# A Nanobody on a Helical Repeat Protein: Design Seminar Notes

Our target was a tetratricopeptide repeat protein from Synechococcales, possibly one domain of a longer chain. Our binder was a nanobody of 123 residues. Both are numbered sequentially along the chains shown here.

Target sequence: MSRDDCLREVTLDRLEEQIAVCDKVVAAYPDDPGPRNERYLLHSLAGNDEQACEDLREALRLAERLPEDELDAQLRSDLEVRRELCAEGPLTSPPTPPAPSP

Starting binder sequence: QVQLQESGGGLVQAGSSLRLACAATGSTSRINSTGWYRQAPGKQRGMVAIILIDGRTAYADSVKGRFTISRDNAKNTVYLQMNSLKPEDTATYYCHANTGRTAFSRDEKYNYWGQGTQVTVSS

A model of the two together, with the target as the first chain:
């Protein structure tokens, strides 16, 4: 399974087939944030909001563990654009503001 | 919040080209994706093409290789270039935009639709 197979043939008619391909890629490269960032895209197009945001959060977590010079430039750009998209709604609550200091 | 206005539809012969435009106004900085859907009489509305905030695109099988979606950020306008038109492409074409956290959030408050523009392709 090639690392690039997640988005090789994406059509709107067969998103579930391509998600199944990308499931195998993610399983083959579990420490690579790239496939998870790409599966976010597939789930997003399919309307699978929760699965998309689970993948994005994991991609962000994995990327934090890599040196910046090992992250692909496109992946860094994708994650920066997407970072706040999944921070709202039922996945997180706004943090309570800290009490003011005297 | 977001208003979408389609233009560019018409009646053409098979083999011709058309370019549809979807102009967005309002809170356009929140748009995560813009796309085109179509509905022929007696059929369900189907996805044709979509362009995401990151510039990536996807197409339905029936139009891949013939249709191209593109975006002009300065004009807040998304285009659908339709080449090699077939009678089967006859439909009302709707612009769609999503402002949710994904390209197509199921929460309807994030989904915006244009009025539609008719494309008719005669043999």
């Amino acid at each position: 399974m090639s690392r690039d197979d997640c988005l090789r043939e994406v059509t709107l008619d067969r998103l579930e087939e391509q998600i199944a391909v990308c499931d195998k890629v993610v399983a083959a490269y579990p420490d690579d944030p790239g496939p998870r960032n790409e599966r976010y895209l597939l789930h997003s197009l399919a309307g699978n909001d929760e699965q998309a945001c689970e993948d994005l959060r994991e991609a962000l977590r994995l990327a934090e563990r890599l040196p910046e010079d090992e992250l692909d430039a496109q992946l860094r750009s994708d994650l920066e654009v997407r970072r706040e998209l999944c921070a709202e709604g039922p996945l997180t609550s706004p943090p309570t503001p800290p009490a003011p200091s005297p | 919040q977001v208003q979408l206005q389609e233009s560019g539809g018409g009646l053409v012969q098979a083999g011709s080209s058309l370019r549809l435009a979807c102009a967005a106004t309002g809170s356009t900085s929140r748009i995560n994706s813009t796309g085109w859907y179509r509905q022929a009489p007696g059929k369900q509305r189907g996805m044709v093409a979509i362009i995401l905030i990151d510039g990536r695109t996807a197409y339905a099988d029936s139009v891949k290789g013939r249709f191209t979606i593109s975006r002009d950020n300065a004009k807040n306008t998304v285009y659908l270039q339709m080449n090699s038109l077939k009678p089967e492409d006859t439909a009302t074409y709707y612009c769609h935009a999503n402002t949710g956290r994904t390209a197509f959030s199921r929460d309807e408050k994030y989904n915006y639709w244009g009025q539609g523009t008719q494309v008719t392709v005669s043999s």

Nothing here was made or tested in a laboratory: every structure and every binding outcome is a computed prediction.

Tetratricopeptide repeats are helical motifs that often serve as docking surfaces for other proteins. The site combined helical and loop segments of the target. Leu41, Leu45, Val81 and Leu85 offered greasy surface on the helices, and Leu12 and a proline-rich stretch from Pro94 to Pro98 did so on the loops. Charge was scattered between them: acidic Asp49 and Glu88, basic Arg14 and Arg82.

In the starting model, the binder reached this site mainly through CDR2 and CDR3. Framework residue Asp61 added a salt bridge to the target's Arg14. The starting design was our first reference, and each candidate was compared with the reference of its moment.

## Candidate 1: Arg56Tyr

Position 56 is in CDR2. The old arginine formed a salt bridge with the target's Asp78, but also sat close to Arg82, which carries the same charge. The mutation put an aromatic ring there.

The candidate ranked higher than the reference and replaced it, so Tyr56 was carried forward. In the model, Tyr56 lay against the target's Leu41. A likely reason is that a largely nonpolar ring suits this leucine surface better than a charged side chain does.

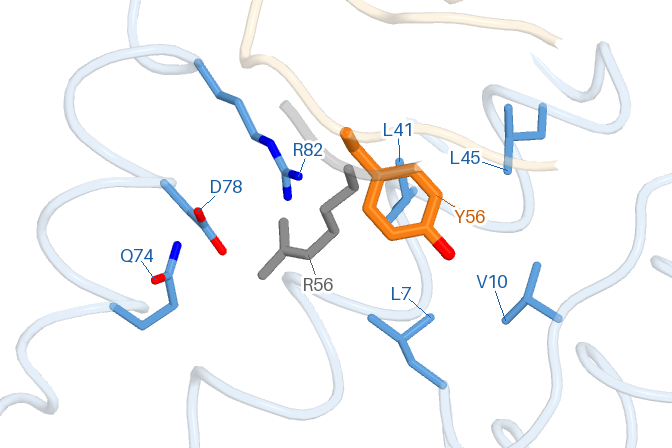
Close-up of Arg56Tyr, with the old side chain in gray, the new one in orange and target residues including Leu41, Leu45, Asp78 and Arg82 in blue. The close-ups each come from a single predicted structure, whose polar contacts are dashed; some don't hold up in repeat predictions, and the text doesn't count them.

## Candidate 2: Phe104Met

Phe104, in CDR3, made only light contact with the target's Ser44, Gly47 and Asp49. The mutation exchanged its ring for a flexible, nonpolar chain.

This was a better predicted binder, and Met104 joined Tyr56 in the new reference. Met104 rested on the target's Leu45, while its backbone hydrogen-bonded with the backbone of Ser44. The added nonpolar contact with Leu45 probably helped.

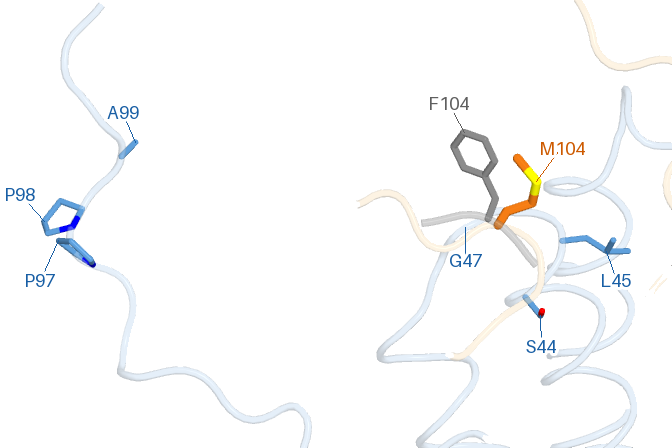
Close-up of Phe104Met, with target residues Ser44, Leu45, Gly47 and Pro97 among those drawn.

## Candidate 3: Ala58Phe + Thr102His

Two mutations came together. Ala58, in CDR2, touched the target's Leu12. Thr102, in CDR3, contacted Ser44 and Asp49, and hydrogen-bonded to Asp49.

The pair was predicted to be very harmful, and the reference stood. Phe58 did reach the target's Val10, Leu41 and Leu45, and His102 hydrogen-bonded to Tyr40. But the binder shifted, and contacts from its Ile50, Lys64 and Arg101 were lost. The larger side chains may have forced that shift, though the two effects cannot be separated.

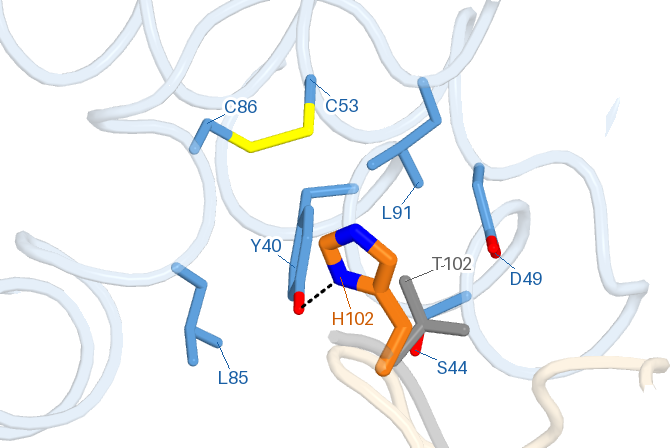
Close-up of Thr102His, with target residues Tyr40, Ser44, Asp49 and Cys53 among those drawn.

## Candidate 4: Arg101Pro

Arg101, in CDR3, lay along the target's Cys53, Glu88 and Leu91. Its side chain also hydrogen-bonded to the backbone of Glu88 and Gly89, with the like-charged Arg57 of the target nearby. Proline could offer neither the charge nor those hydrogen bonds.

The mutation was predicted to be tolerated, ranking about level with the reference, which stayed as it was. Pro101 kept only faint contacts, among them Tyr40, Cys53 and Leu85. Moving a positive charge away from Arg57 may have offset part of the loss, but the contacts do not fully explain so small an effect.

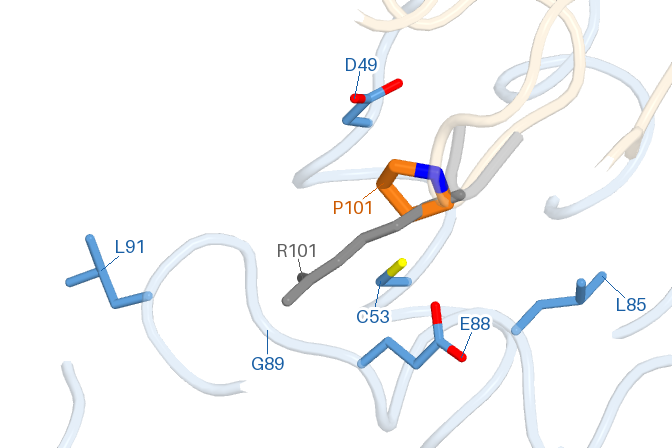
Close-up of Arg101Pro, with target residues Cys53, Glu88, Gly89 and Leu91 among those drawn.

## Candidate 5: Ile50Val + Thr102Asp

Ile50, in CDR2, sat against the target's Leu12 and Leu45. Thr102 still contacted Ser44 and hydrogen-bonded to Asp49. One mutation trimmed a nonpolar side chain; the other introduced a negative charge.

Together they were predicted to be severely damaging, so neither was kept. The model gave no reliable placement for the binder, leaving no new contacts to interpret. Asp102 would probably have been repelled by the target's Asp49, but the share owed to Val50 is unknown.

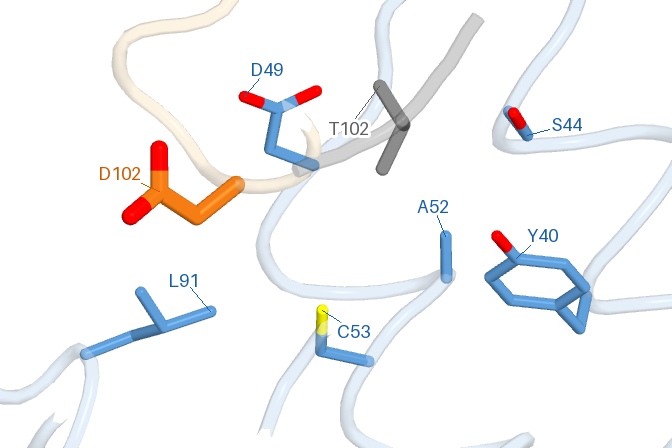
Close-up of Thr102Asp, with the variant laid onto the earlier design's pose and target residues Tyr40, Ser44, Asp49 and Cys53 among those drawn.

## Candidate 6: Tyr56Thr + Arg101Pro

Tyr56 now touched both Leu41 and Leu45 of the target. Arg101 had the contacts described for Candidate 4. Here, both residues changed at once.

The candidate was expected to be a weaker binder than the reference, which was retained. Thr56 kept Leu41 but lost Leu45, while Pro101 touched Cys86 and made a backbone hydrogen bond to Tyr40. Because Arg101Pro alone had been roughly neutral against this same reference, the loss points towards the smaller Thr56, or towards the combination.

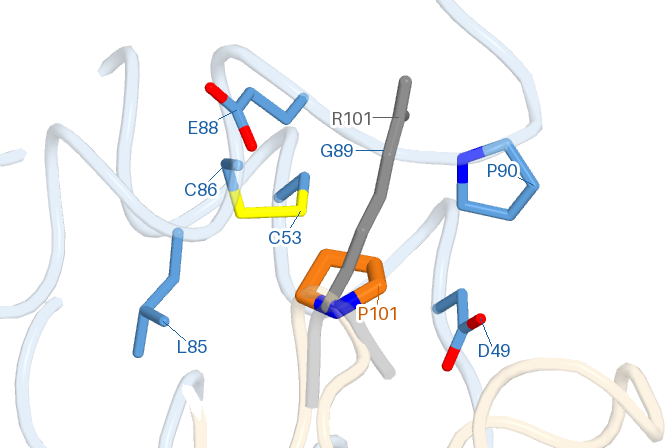
Close-up of Arg101Pro, with target residues Cys53, Leu85, Cys86 and Glu88 among those drawn.

## Candidate 7: Leu52Trp

Leu52, in CDR2, rested on the target's Leu45. The mutation kept the position nonpolar but made it much bulkier.

It ranked far lower, and Leu52 remained in the reference. Trp52 contacted the target's Leu85 instead, and the whole binder settled in a different pose. The likely reason is size: the original placement may have had no room for so large a side chain.

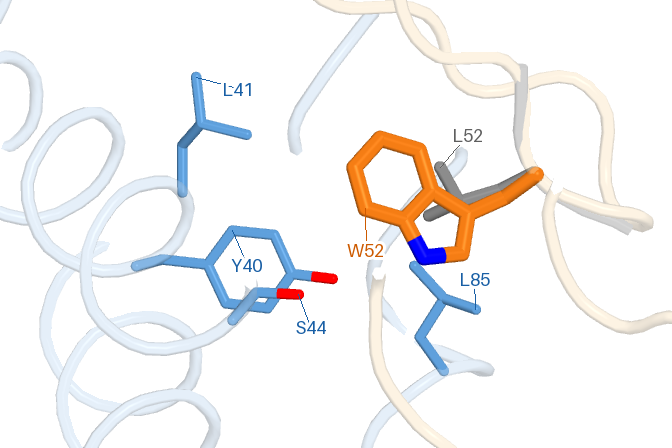
Close-up of Leu52Trp, with the old binder laid onto the new pose and target residues Tyr40, Leu41, Ser44 and Leu85 drawn.

## Candidate 8: Ile50Leu + Ile53Phe

Both positions are in CDR2. Ile50 touched the target's Leu12 and Leu45, whereas Ile53 had no steady contact in the current reference.

The pair was predicted to be advantageous, and both mutations were carried forward, alongside Tyr56 and Met104. Phe53 now met the target's Val81, Leu85, Leu91, Pro94 and Pro95, and its backbone hydrogen-bonded with that of Thr96. Leu50 made only slight contact. The gain therefore seems more likely to come from the large aromatic ring at 53, although this candidate alone could not prove it.

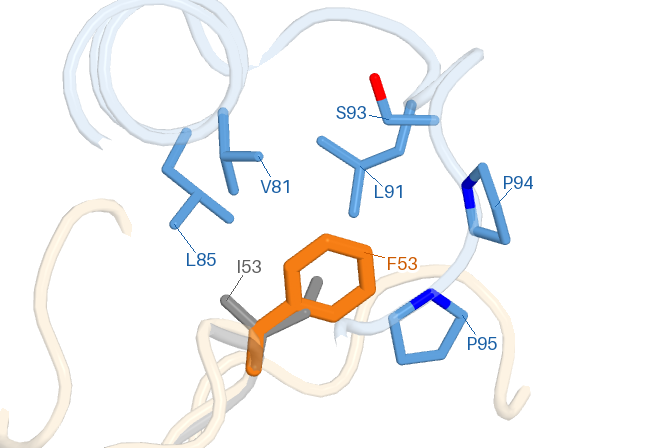
Close-up of Ile53Phe, with the old binder laid onto the new pose and target residues Val81, Leu85, Leu91, Pro94 and Pro95 among those drawn.

## Candidate 9: Phe53Asp

Phe53 sat among the target's Val81, Leu85, Leu91, Pro94 and Pro95. This mutation replaced its ring with a small, negatively charged side chain.

It was predicted to be strongly harmful, and Phe53 stayed. No dependable pose emerged, so there were no new contacts to read. A charged group is probably a poor match for such nonpolar surroundings.

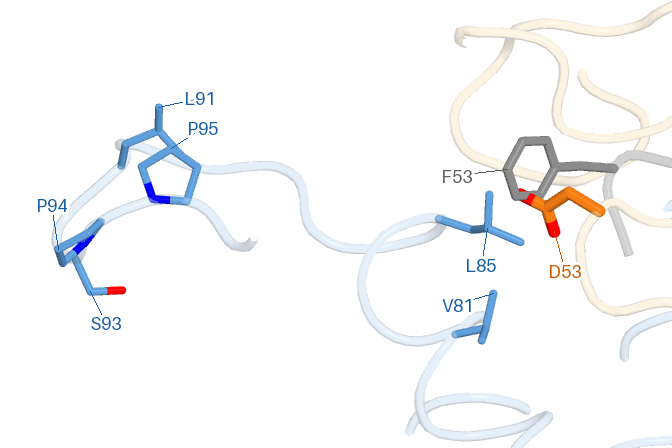
Close-up of Phe53Asp, with target residues Val81, Leu85, Leu91, Pro94 and Pro95 among those drawn.

## Candidate 10: Phe53Met

The same Phe53 contacts were at stake, but methionine is nonpolar, like the residue it replaced.

The result was a poorer predicted binder, and the reference did not change. Met53 held on to the target's Leu85 but lost the other contacts, including the backbone hydrogen bond with Thr96. Without an aromatic ring, it seems to have covered less of the patch.

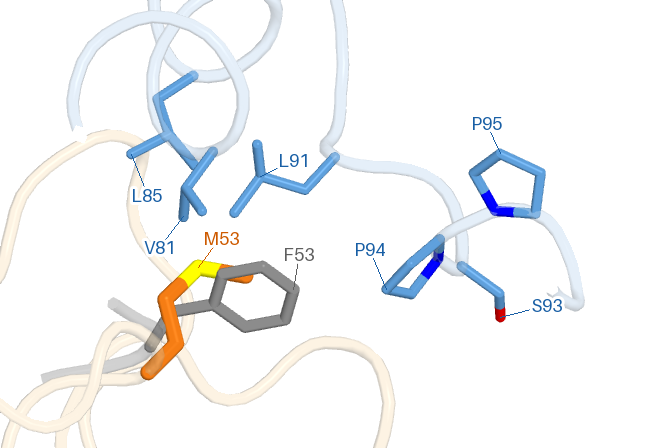
Close-up of Phe53Met, with target residues Val81, Leu85, Leu91, Pro94 and Pro95 among those drawn.

## Candidate 11: Phe53Val

Valine was also nonpolar, but considerably smaller than the Phe53 it replaced.

This candidate ranked lower, leaving Phe53 in place. Val53 only grazed the target's Leu85. Its side chain was probably too small to span the leucine and proline surface.

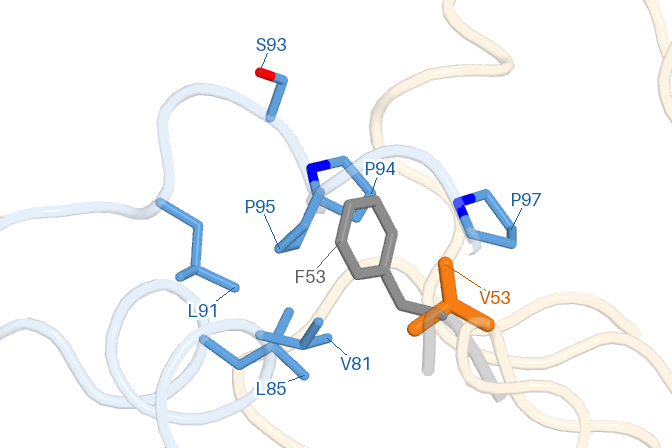
Close-up of Phe53Val, with target residues Val81, Leu85, Leu91, Pro94 and Pro95 among those drawn.

## Candidate 12: Phe53Val + Arg106Lys

Here Phe53Val was joined by a second mutation. Arg106, in CDR3, hydrogen-bonded through its side chain to Asn48 and to the backbone of Ala46 and Gly47 on the target.

The pair was expected to be a weaker binder, and neither mutation was adopted. Val53 touched Leu85, while Lys106 retained only slight contact with Ala46 and Gly47. The small Val53 probably accounts for at least part of the loss, since it had already ranked lower alone; what Lys106 added is unclear.

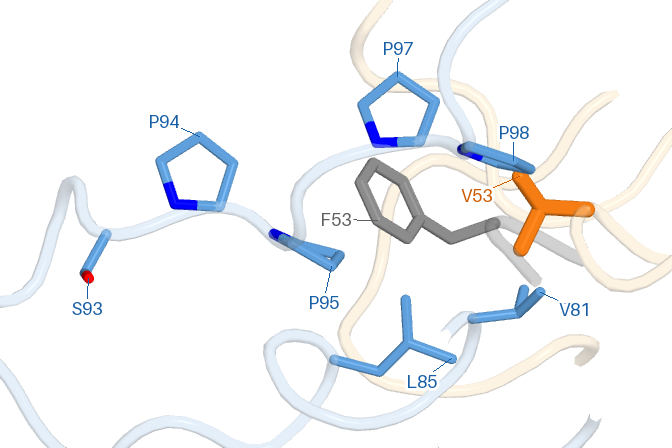
Close-up of Phe53Val, with target residues Val81, Leu85, Pro94 and Pro95 among those drawn.

## Candidate 13: Gly55Thr + Ala58Val

These were two more CDR2 positions. Gly55 brushed the target's Thr96, and Ala58 lay against Leu12 and Leu45. Both mutations added bulk.

The combination was predicted to be highly damaging, and the reference was unchanged. The binder could not be placed with confidence. Crowding is a plausible cause, but no contacts confirm it, and the two mutations cannot be judged separately.

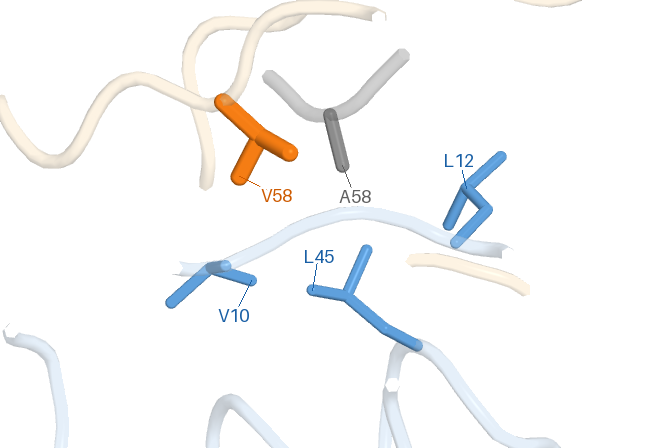
Close-up of Ala58Val, with target residues Val10, Leu12 and Leu45 drawn.

## Candidate 14: Arg101Glu

In the current reference, Arg101 formed a salt bridge with the target's Glu88 and touched Cys53 and Cys86. The mutation reversed its charge.

It ranked far lower, so Arg101 was kept. The predicted pose was unreliable. The probable problem is charge: an acidic residue here would be repelled by Glu88 rather than attracted to it.

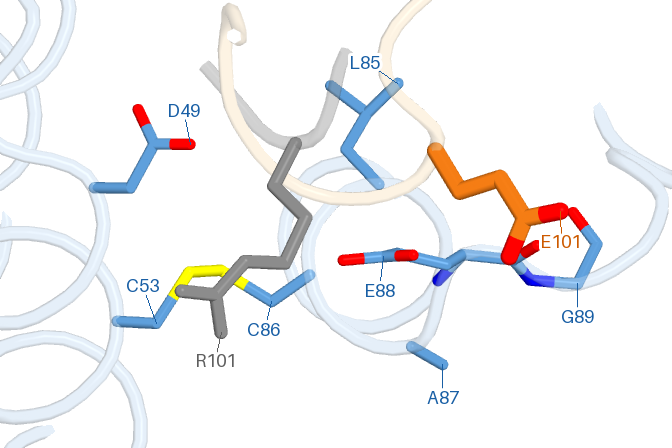
Close-up of Arg101Glu, with the variant laid onto the earlier design's pose and target residues Cys53, Cys86, Glu88 and Gly89 among those drawn.

## Candidate 15: Ala103His + Ser105Trp

Both residues are in CDR3. The backbone of Ala103 hydrogen-bonded to the target's Ser44, and Ser105 hydrogen-bonded to Asp49. Two small residues gave way to two larger ones.

The pair was predicted to be very harmful, and the reference stood. Again there was no trustworthy pose. The added bulk may not have fitted, but the blame cannot be divided between them.

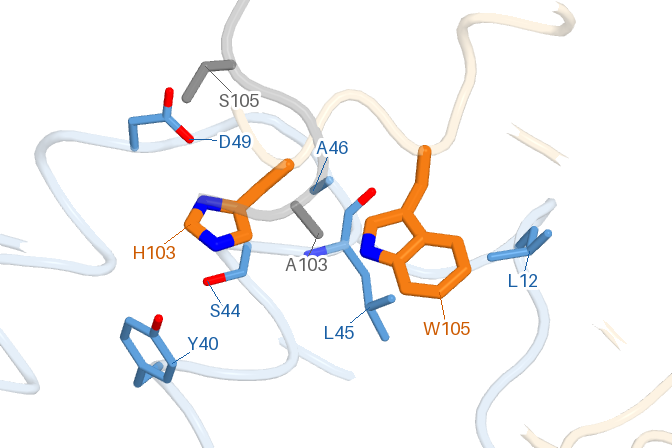
Close-up of Ala103His + Ser105Trp, with target residues Tyr40, Ser44, Leu45 and Asp49 among those drawn.

## Candidate 16: Ala103Ser

This time Ala103 changed alone, and only to serine, a small polar residue. The backbone hydrogen bond to Ser44 was again the contact in question.

Even so, it was a far poorer predicted binder, and Ala103 was retained. Ser103 kept that bond and added side-chain hydrogen bonds to Ser44 and to the backbone of Ser44 and Leu45. However, the pose shifted: Phe53 lost Pro94 and Pro95, and Arg106 lost its hydrogen bond to the backbone of Gly47. Those losses may outweigh the local gain, though the contacts do not settle the matter.

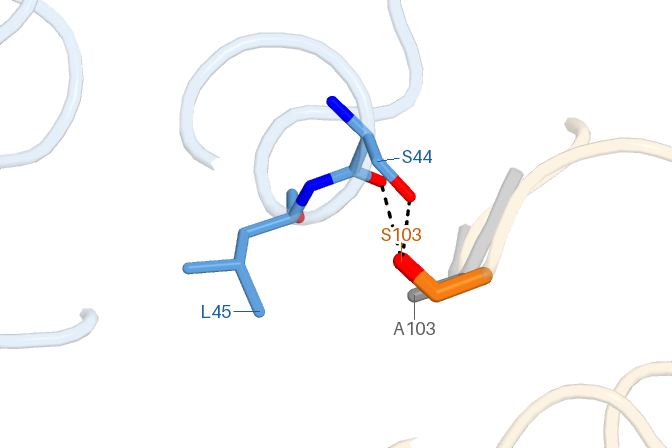
Close-up of Ala103Ser, with the old binder laid onto the new pose and target residues Ser44 and Leu45 drawn.

## The Final Design

The last reference was the overall best. It carried Ile50Leu, Ile53Phe, Arg56Tyr and Phe104Met, and ranked far higher than the starting design, with a confidently predicted interface.

Final binder sequence: QVQLQESGGGLVQAGSSLRLACAATGSTSRINSTGWYRQAPGKQRGMVALILFDGYTAYADSVKGRFTISRDNAKNTVYLQMNSLKPEDTATYYCHANTGRTAMSRDEKYNYWGQGTQVTVSS

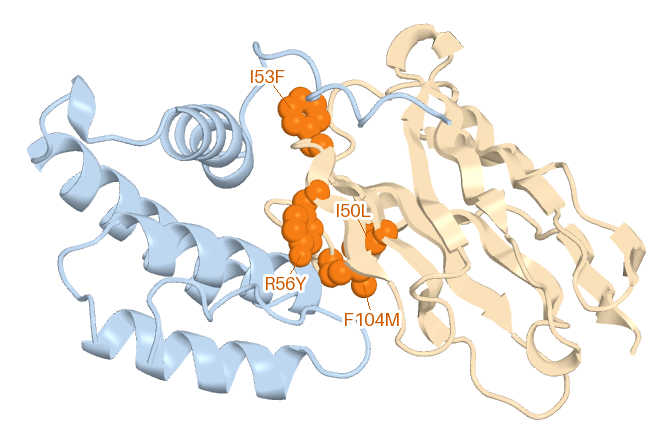
The whole final complex, with the target in pale blue, the binder in pale orange and the side chains that differ from the start as orange spheres.

## What This Target Wants from a Binder

The predictions favor a large aromatic side chain at position 53, facing the target's Val81, Leu85, Leu91, Pro94 and Pro95. Phenylalanine ranked above methionine and valine there, and aspartate was far worse. At 56, tyrosine was favored over arginine, and threonine was probably too small. Methionine was preferred to phenylalanine at 104, beside Leu45. Leu52 is best kept, as tryptophan displaced the binder.

Position 101 faces acidic Glu88. Arginine suited it and proline was tolerated in an earlier reference, but glutamate should be avoided.

Ala103 is also best left alone: even serine was predicted to be very damaging. Keeping Ala58, Thr102 and Ser105 is the cautious choice, because their replacements fared badly, but only ever in pairs. The separate value of Leu50 and the cost of replacing Arg106 remain open.

Overall, the predictions favor nonpolar side chains over the leucines and prolines, positive charge near Glu88, and restraint wherever a small residue already fits.